# Nanobody mutations at the interface with a DUF4442 protein

Target, a DUF4442 domain-containing protein from a Gemmatimonadota bacterium: MIPYTGTIRPLVLDWTAGSARVALADRRRVRNHLRSIHAVALTNLGEFASGLALVGGLGPGTQSIVTRLETRYHHKARGRLVAAGSAPVDPVDEECERLARAVIHDEEGRLVAEVVATWRLRPRPEAPA

Starting nanobody (VHH): QVQLQESGGGLVQAGGSLRLSCAASGRISSTYLMGWFRQAPGKEREFVAAISWSVGITNYADSVKGRFTISRDNAKNTVYLQMNSLKPEDTAVYYCAAVDAGSPSLYTIYWGQGTQVTVSS

Structure prediction before any mutation:
């Protein structure tokens, strides 16, 4: 029984411009064949939390796409996890790249993983002034 | 492709109630999160409430807990925000938002056009 087609079911705890907190329960779906939370699930959680932090600060119509994900794993993950996502909220005046970051802690406060996502941003096409 | 249309805004006296609706056109899959943000004049857009589409798990900003209730009707492709005990500080344009949490590497957030809520003292 391999959960490769399973969906992460993140729980949004907080979501503001440049910041988000997202929880993931230690469910059987995300740990069945490793006895701990799967490394892919940690990366997905971090991407989601950092992505919410970023897009929550973007203006309407700003296009955004992840172009790179980097994850550093520190400890085995057990129990409920919380990812704290952060991103810059500066205005997007022209096409650019930005880093969004998430740090993931377990119930005991241990740093489980860090995720850095590189986003390509393109502002809404403007009508001539 | 998802389009969102808010309705239900208006002018209400402090202490009153309003119910906002957000109708989605297009398919909302089980991995979507839907929610409400608001933006008051001169302030940044802030999170109000979110609901997971398939499971119905809700989350609220501290400023609205106990006063606002988010809900959804999957059959009507609609999300609601019941706003009770309204305060002048709740005055803002309220935006519906949808994001597919199941496609983390290619996020597309859909915004509605906004609906004005004005709470008079």
């Amino acid at each position: 029984m391999i959960p490769y087609t399973g969906t992460i079911r993140p729980l949004v705890l907080d979501w503001t411009a440049g910041s988000a907190r997202v929880a993931l329960a230690d469910r059987r779906r995300v740990r069945n064949h490793l006895r701990s939370i799967h490394a892919v699930a940690l990366t997905n959680l971090g991407e989601f939390a950092s992505g919410l932090a970023l897009v929550g600060g973007l203006g309407p119509g700003t296009q955004s796409i992840v172009t790179r994900l980097e994850t550093r794993y520190h400890h085995k993950a057990r129990g409920r996890l919380v990812a704290a996502g952060s991103a810059p909220v500066d205005p997007v005046d022209e096409e650019c790249e930005r880093l969004a970051r998430a740090v993931i802690h377990d119930e005991e406060g241990r740093l489980v993983a860090e995720v850095v996502a590189t986003w390509r941003l393109r502002p809404r096409p403007e009508a001539p002034a | 492709q998802v389009q969102l249309q808010e309705s239900g805004g208006g002018l209400v006296q402090a202490g009153g109630s309003l119910r906002l609706s957000c109708a989605a056109s297009g398919r909302i899959s089980s991995t979507y999160l839907m929610g409400w943000f608001r933006q008051a004049p001169g302030k940044e857009r802030e999170f109000v409430a979110a609901i997971s589409w398939s499971v119905g798990i809700t989350n609220y900003a501290d400023s609205v807990k106990g006063r606002f209730t988010i809900s959804r009707d999957n059959a009507k492709n609609t999300v609601y925000l019941q706003m009770n005990s309204l305060k002048p500080e709740d005055t803002a344009v309220y935006y519906c938002a949808a994001v597919d949490a199941g496609s983390p590497s290619l996020y597309t957030i859909y915004w509605g056009q906004g609906t004005q809520v004005t709470v008079s003292s």

The site comprised target strands bearing L11–W15, Q63–V66 and W119, a helical stretch including E47, F48 and V55, and adjoining loops. Initially, the binder's CDR2 lay along target R9–L13, framework residues F37 and F47 met target W15, and CDR3 reached the helix. Numbering is sequential along each chain, not by an antibody scheme.

All structures and binding effects described here were computed, and none was measured. Each mutant was built from and compared with the working design, the best one so far.

## CDR2 and the middle of CDR3

The first mutant combined S54G, N59D, P104A and L106M, and predicted binding was reduced. Binder N59 had hydrogen-bonded to the backbone of target V12 and L13, and P104 had rested against target E47, while S54 and L106 made little or no contact. Aspartate lacks asparagine's side-chain hydrogen-bond donor, which may have mattered, but the mutant could not be placed reliably and no single mutation could be blamed.

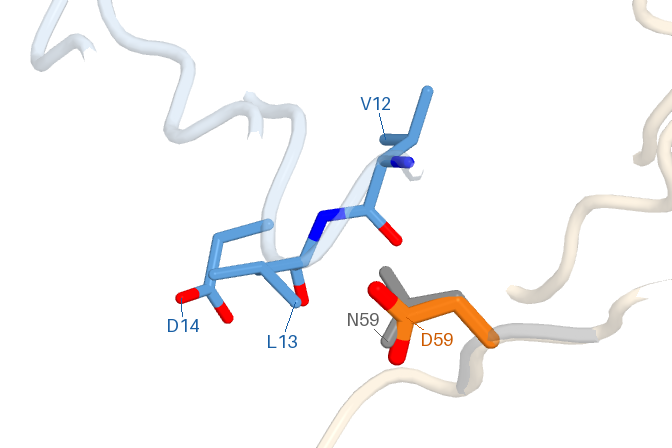
N59D, overlaid on the earlier pose beside target V12, L13 and D14, with the old side chain gray, the new one orange and target residues blue. In every panel, a dashed line is a polar contact in that particular model; only those that persist from model to model count as bonds in the text.

Together, L33M, P104F, S105Q and Y107N left predicted binding essentially unchanged. Binder Y107 had lain against target F48, G51 and W119, whereas the smaller asparagine only grazed the site, and Q105 lost the backbone hydrogen bond to target E47. In a shifted pose, binder L106 took over F48 and G51, M33 moved from F48 to target V12 and W15, and F104 reached target I8 and N44. These gains may have offset the losses, and the starting design was kept.

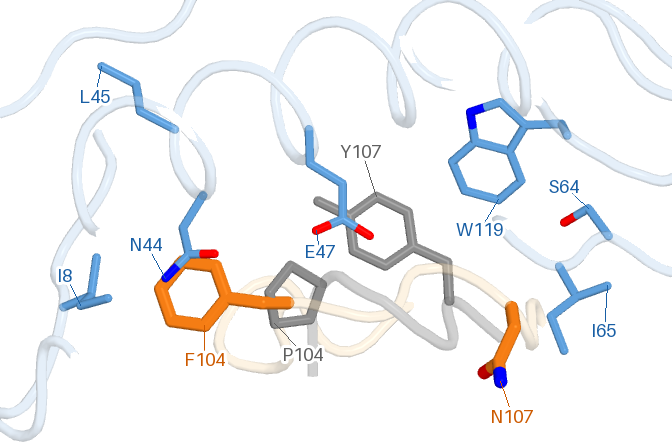
Y107N and P104F with target I8, N44, E47, S64, I65 and W119.

T31D with S105D was predicted to be tolerated but was not retained. Binder D31 in CDR1 merely brushed target T5. D105 gave up the hydrogen bond to target E47 for a faint contact with target I65 and V66, and binder P104 also left E47, suggesting that these initial contacts were dispensable.

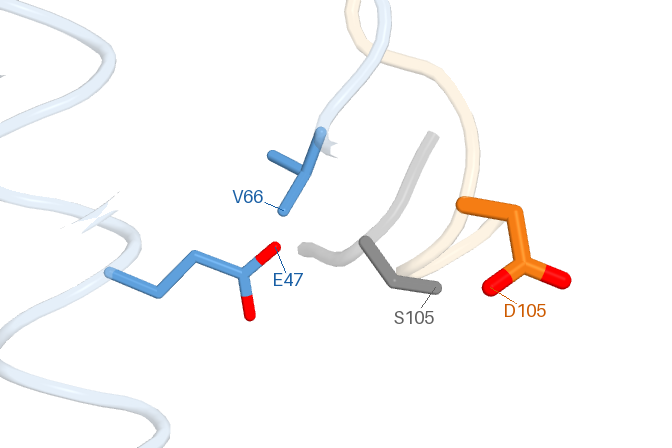
S105D near target E47 and V66.

The pair N59F and S105W was predicted to be damaging. Phenylalanine cannot reproduce the side-chain hydrogen bonding of binder N59 to the target strand, and tryptophan added considerable bulk near target E47. Either could have been responsible, and no dependable pose emerged to distinguish them.

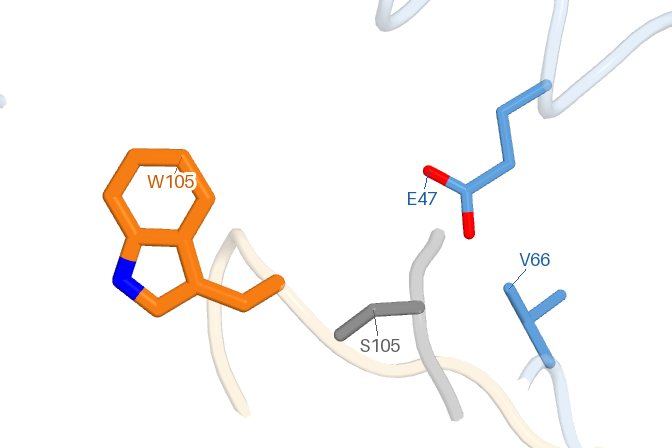
S105W, overlaid on the earlier pose near target E47 and V66.

## Along CDR3

Y110W improved predicted binding and entered the working design. The binder's tyrosine had made no stable contact, but tryptophan settled against target G61. Glycine leaves the backbone exposed, which plausibly suited the broader ring. The gain came even though binder L33 and A101 lost contact with target F48, and P104 with target E47.

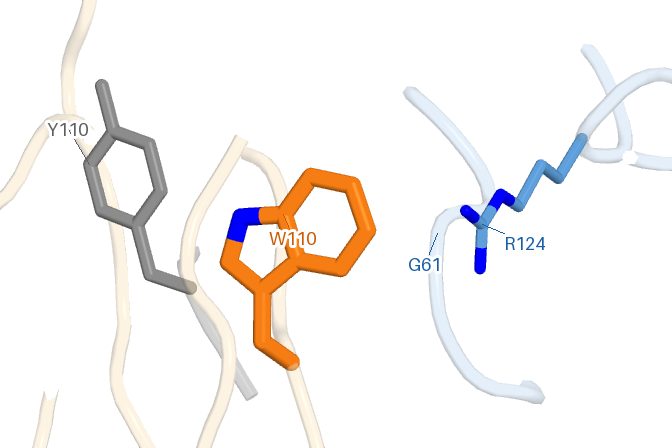
Y110W beside target G61 and R124.

With V99T, predicted binding was sharply reduced. Binder V99 had packed against target W15, and the mutant yielded no reliable pose. Threonine is nearly the same size as valine but replaces a methyl group with a hydroxyl, so the position probably needed to remain nonpolar.

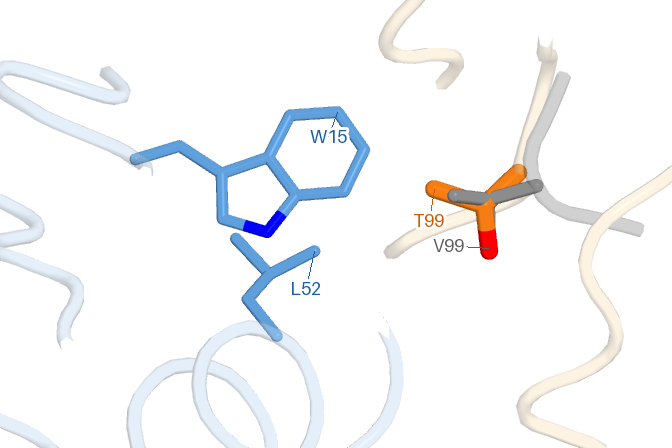
V99T with target W15 and L52.

Predicted binding was about the same after T58F and A101L, and neither was kept. Binder position 58 in CDR2 had no lasting target contact with either side chain. L101 reached target F48, which alanine no longer touched, but this hydrophobic contact brought no evident benefit.

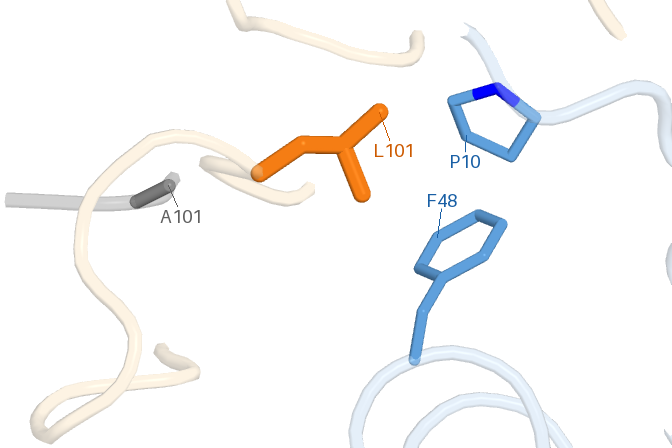
A101L near target P10 and F48, with the old binder overlaid on the new pose.

S103Y was predicted to be tolerated, leaving the working design as it was. Neither serine nor tyrosine engaged the target, consistent with a position outside the interface, although neighbouring binder P104 gained contact with target I65.

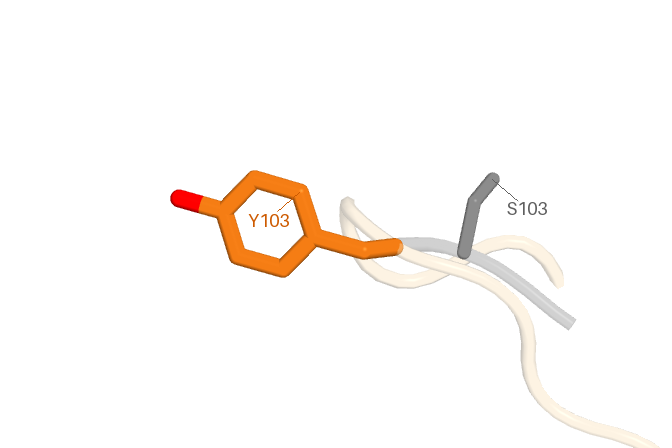
S103Y, with no target residue close enough to be drawn.

Combining S105P and L106F also left predicted binding unchanged, and both were set aside. In the working design, binder S105 hydrogen-bonded to target E47 and paired backbone to backbone with target V66. Proline, which has no backbone NH, touched both residues without those bonds. Binder F106 pressed against target I65, which leucine had only skimmed, possibly compensating.

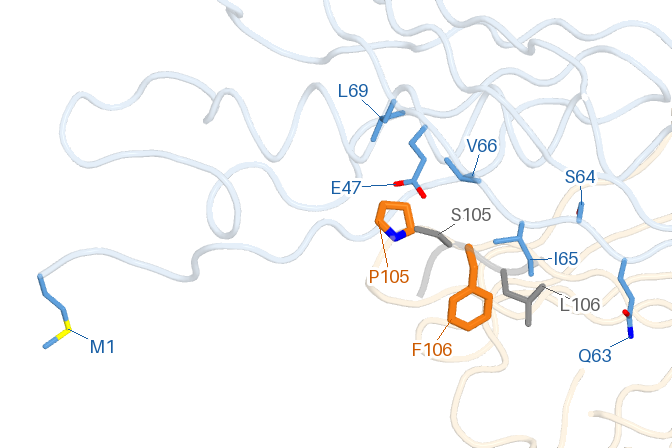
S105P and L106F with target E47 and the Q63–V66 strand.

T108I was predicted to be advantageous and was carried forward. Binder T108 had contacted target G61, and isoleucine kept that contact while extending to target Q63. The larger nonpolar side chain, still branched at the β-carbon, probably covered this junction of loop and strand more fully.

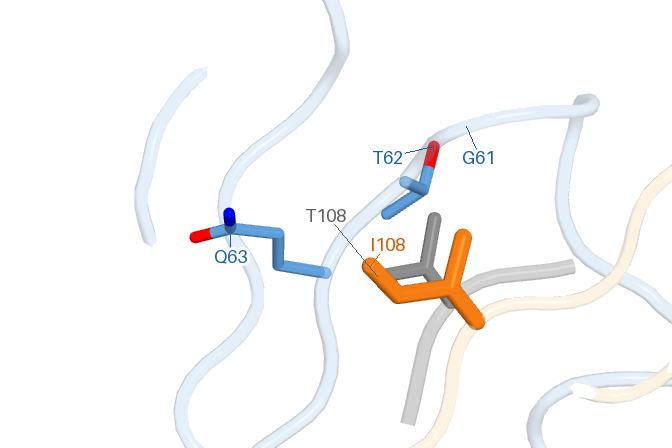
T108I beside target G61, T62 and Q63.

## Contacts across the CDR loops

A mutant carrying Y32T, I57L, N59K and I108M had reduced predicted binding. The pose shifted, and binder K59 formed a salt bridge with target D14, while its hydrogen bond moved from the backbone of target V12 to that of L13. Binder L57 met target L11 instead of R9. T32 lost the tyrosine's packing against target T5 and F48, and M108 retained target Q63 but not G61. The salt bridge apparently did not make up for the other changes.

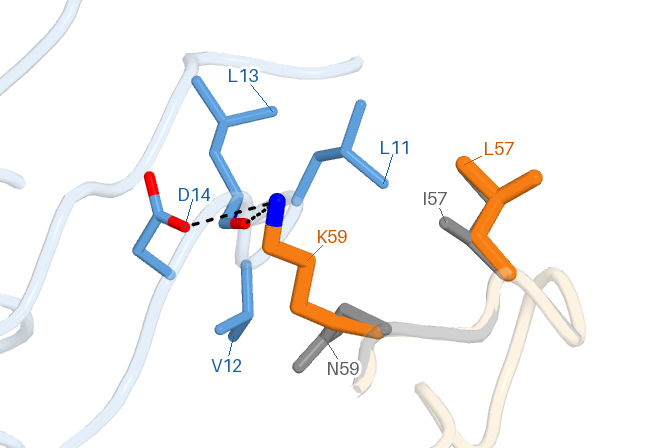
N59K and I57L along target L11–D14, with the old binder overlaid on the new pose.

L106Y with I109T was predicted to be strongly damaging, and no trustworthy pose was obtained. Binder L106 had been only loosely engaged, whereas I109 had packed against target W15 and V55 and formed a backbone hydrogen bond with target G61. As with V99T, a polar group beside W15 was a likely cause, although the tyrosine could have contributed.

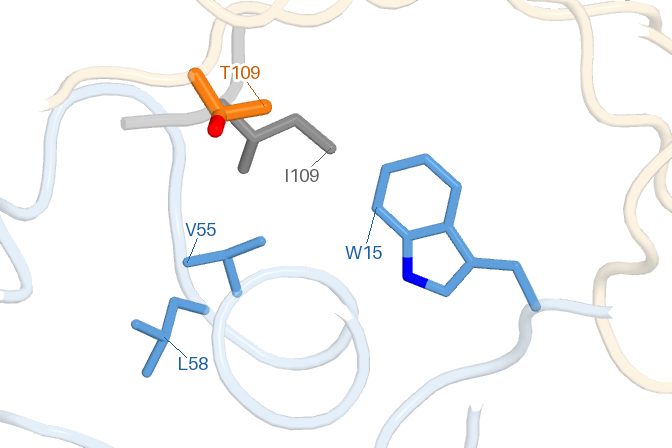
I109T, overlaid on the earlier pose with target W15, V55 and L58.

Predicted binding improved with V55N and A101M, and both were adopted. Binder position 55 lost its contact with target R9, while M101 reached target F48. Binder L106 also gained packing against target Q63, and Y107 against target G51. Flexible methionine suits an aromatic neighbour, but leucine had reached F48 without a gain, so that contact alone did not explain the result.

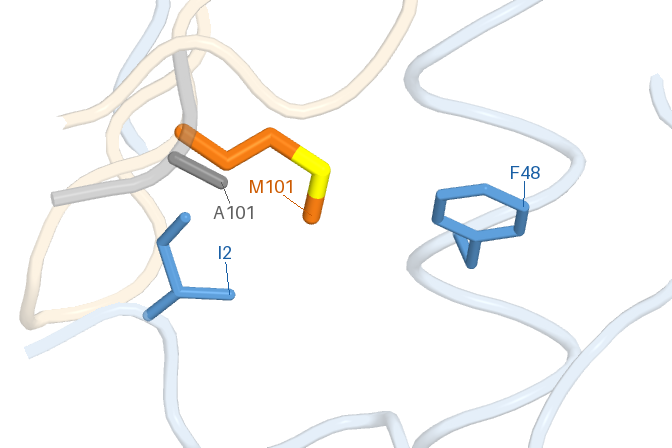
A101M near target I2 and F48.

S52M and S105G together were predicted to be advantageous and joined the working design. Binder M52 in CDR2 reached target P10, where serine had made no stable contact. G105 lost the hydrogen bond to target E47 but preserved the backbone pairing with target V66. Added nonpolar contact or a more flexible CDR3 may have helped, but the two effects were not separated.

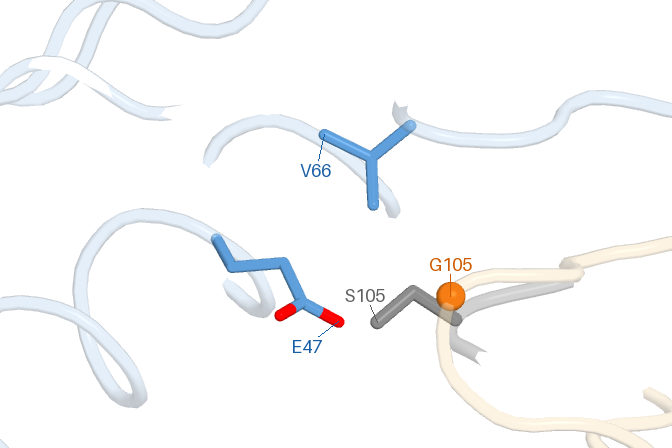
S105G beside target E47 and V66.

The combination of S29D, S54R, I57G and T58S improved predicted binding and was retained. Neither new charged residue engaged the target. Binder G57 gave up the contact with target R9, and S58 only brushed target L11. Elsewhere, binder A50 gained target V12 and I109 gained target L58. A less bulky CDR2 may have allowed closer seating, though the mutated residues' own contacts did not account for the improvement.

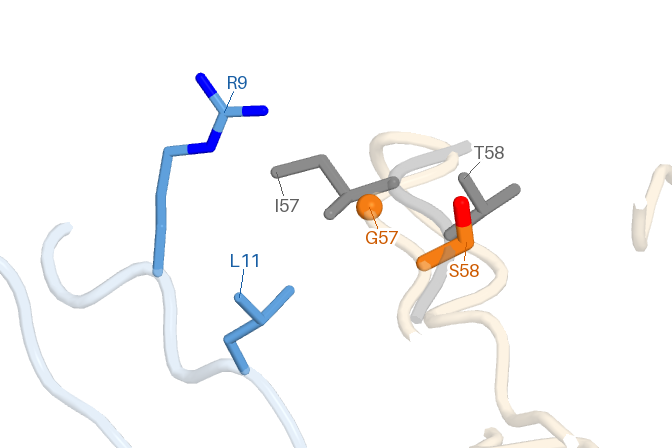
I57G and T58S near target R9 and L11.

## The final interface

This last mutant was the best overall, with a confidently modelled interface and greatly improved predicted binding relative to the start. It carried S29D, S52M, S54R, V55N, I57G, T58S, A101M, S105G, T108I and Y110W.

Final nanobody: QVQLQESGGGLVQAGGSLRLSCAASGRIDSTYLMGWFRQAPGKEREFVAAIMWRNGGSNYADSVKGRFTISRDNAKNTVYLQMNSLKPEDTAVYYCAAVDMGSPGLYIIWWGQGTQVTVSS

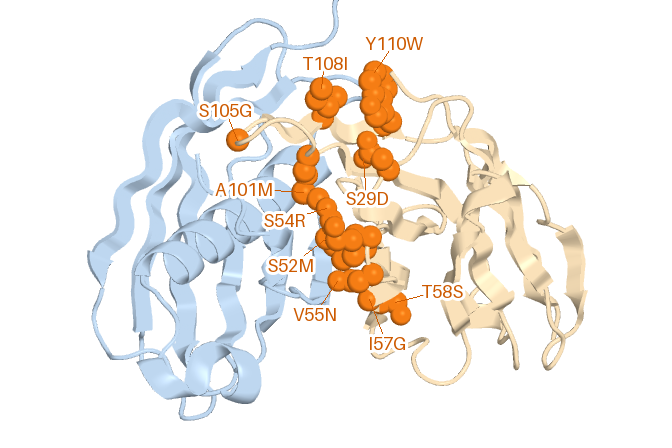
The final complex, with the target pale blue, the binder pale orange and side chains that differ from the start as orange spheres.

## What the target wants from a binder

The predictions favored a nonpolar surround for target W15, supplied by binder L33, F37, F47, V99 and I109. They also favored CDR3 running along the target's G61–V66 segment, with backbone hydrogen bonds from binder G105, Y107 and I109 to target V66, S64 and G61, respectively. Isoleucine at binder position 108 and tryptophan at 110, both near target G61, were the only mutations individually shown to improve predicted binding.

Binder M101 and Y107 covered target F48, and Y107 also hydrogen-bonded to target E47, although an earlier pose had tolerated its replacement alongside other mutations. In CDR2, the predictions favored keeping N59 as a partner for the backbone of target V12. Every mutant that replaced it had reduced predicted binding, though each carried additional changes.

The clearest feature to avoid was polarity beside target W15, at binder position 99 and probably 109. Added bulk at binder positions 58 and 103, which did not reach the target, offered no predicted advantage.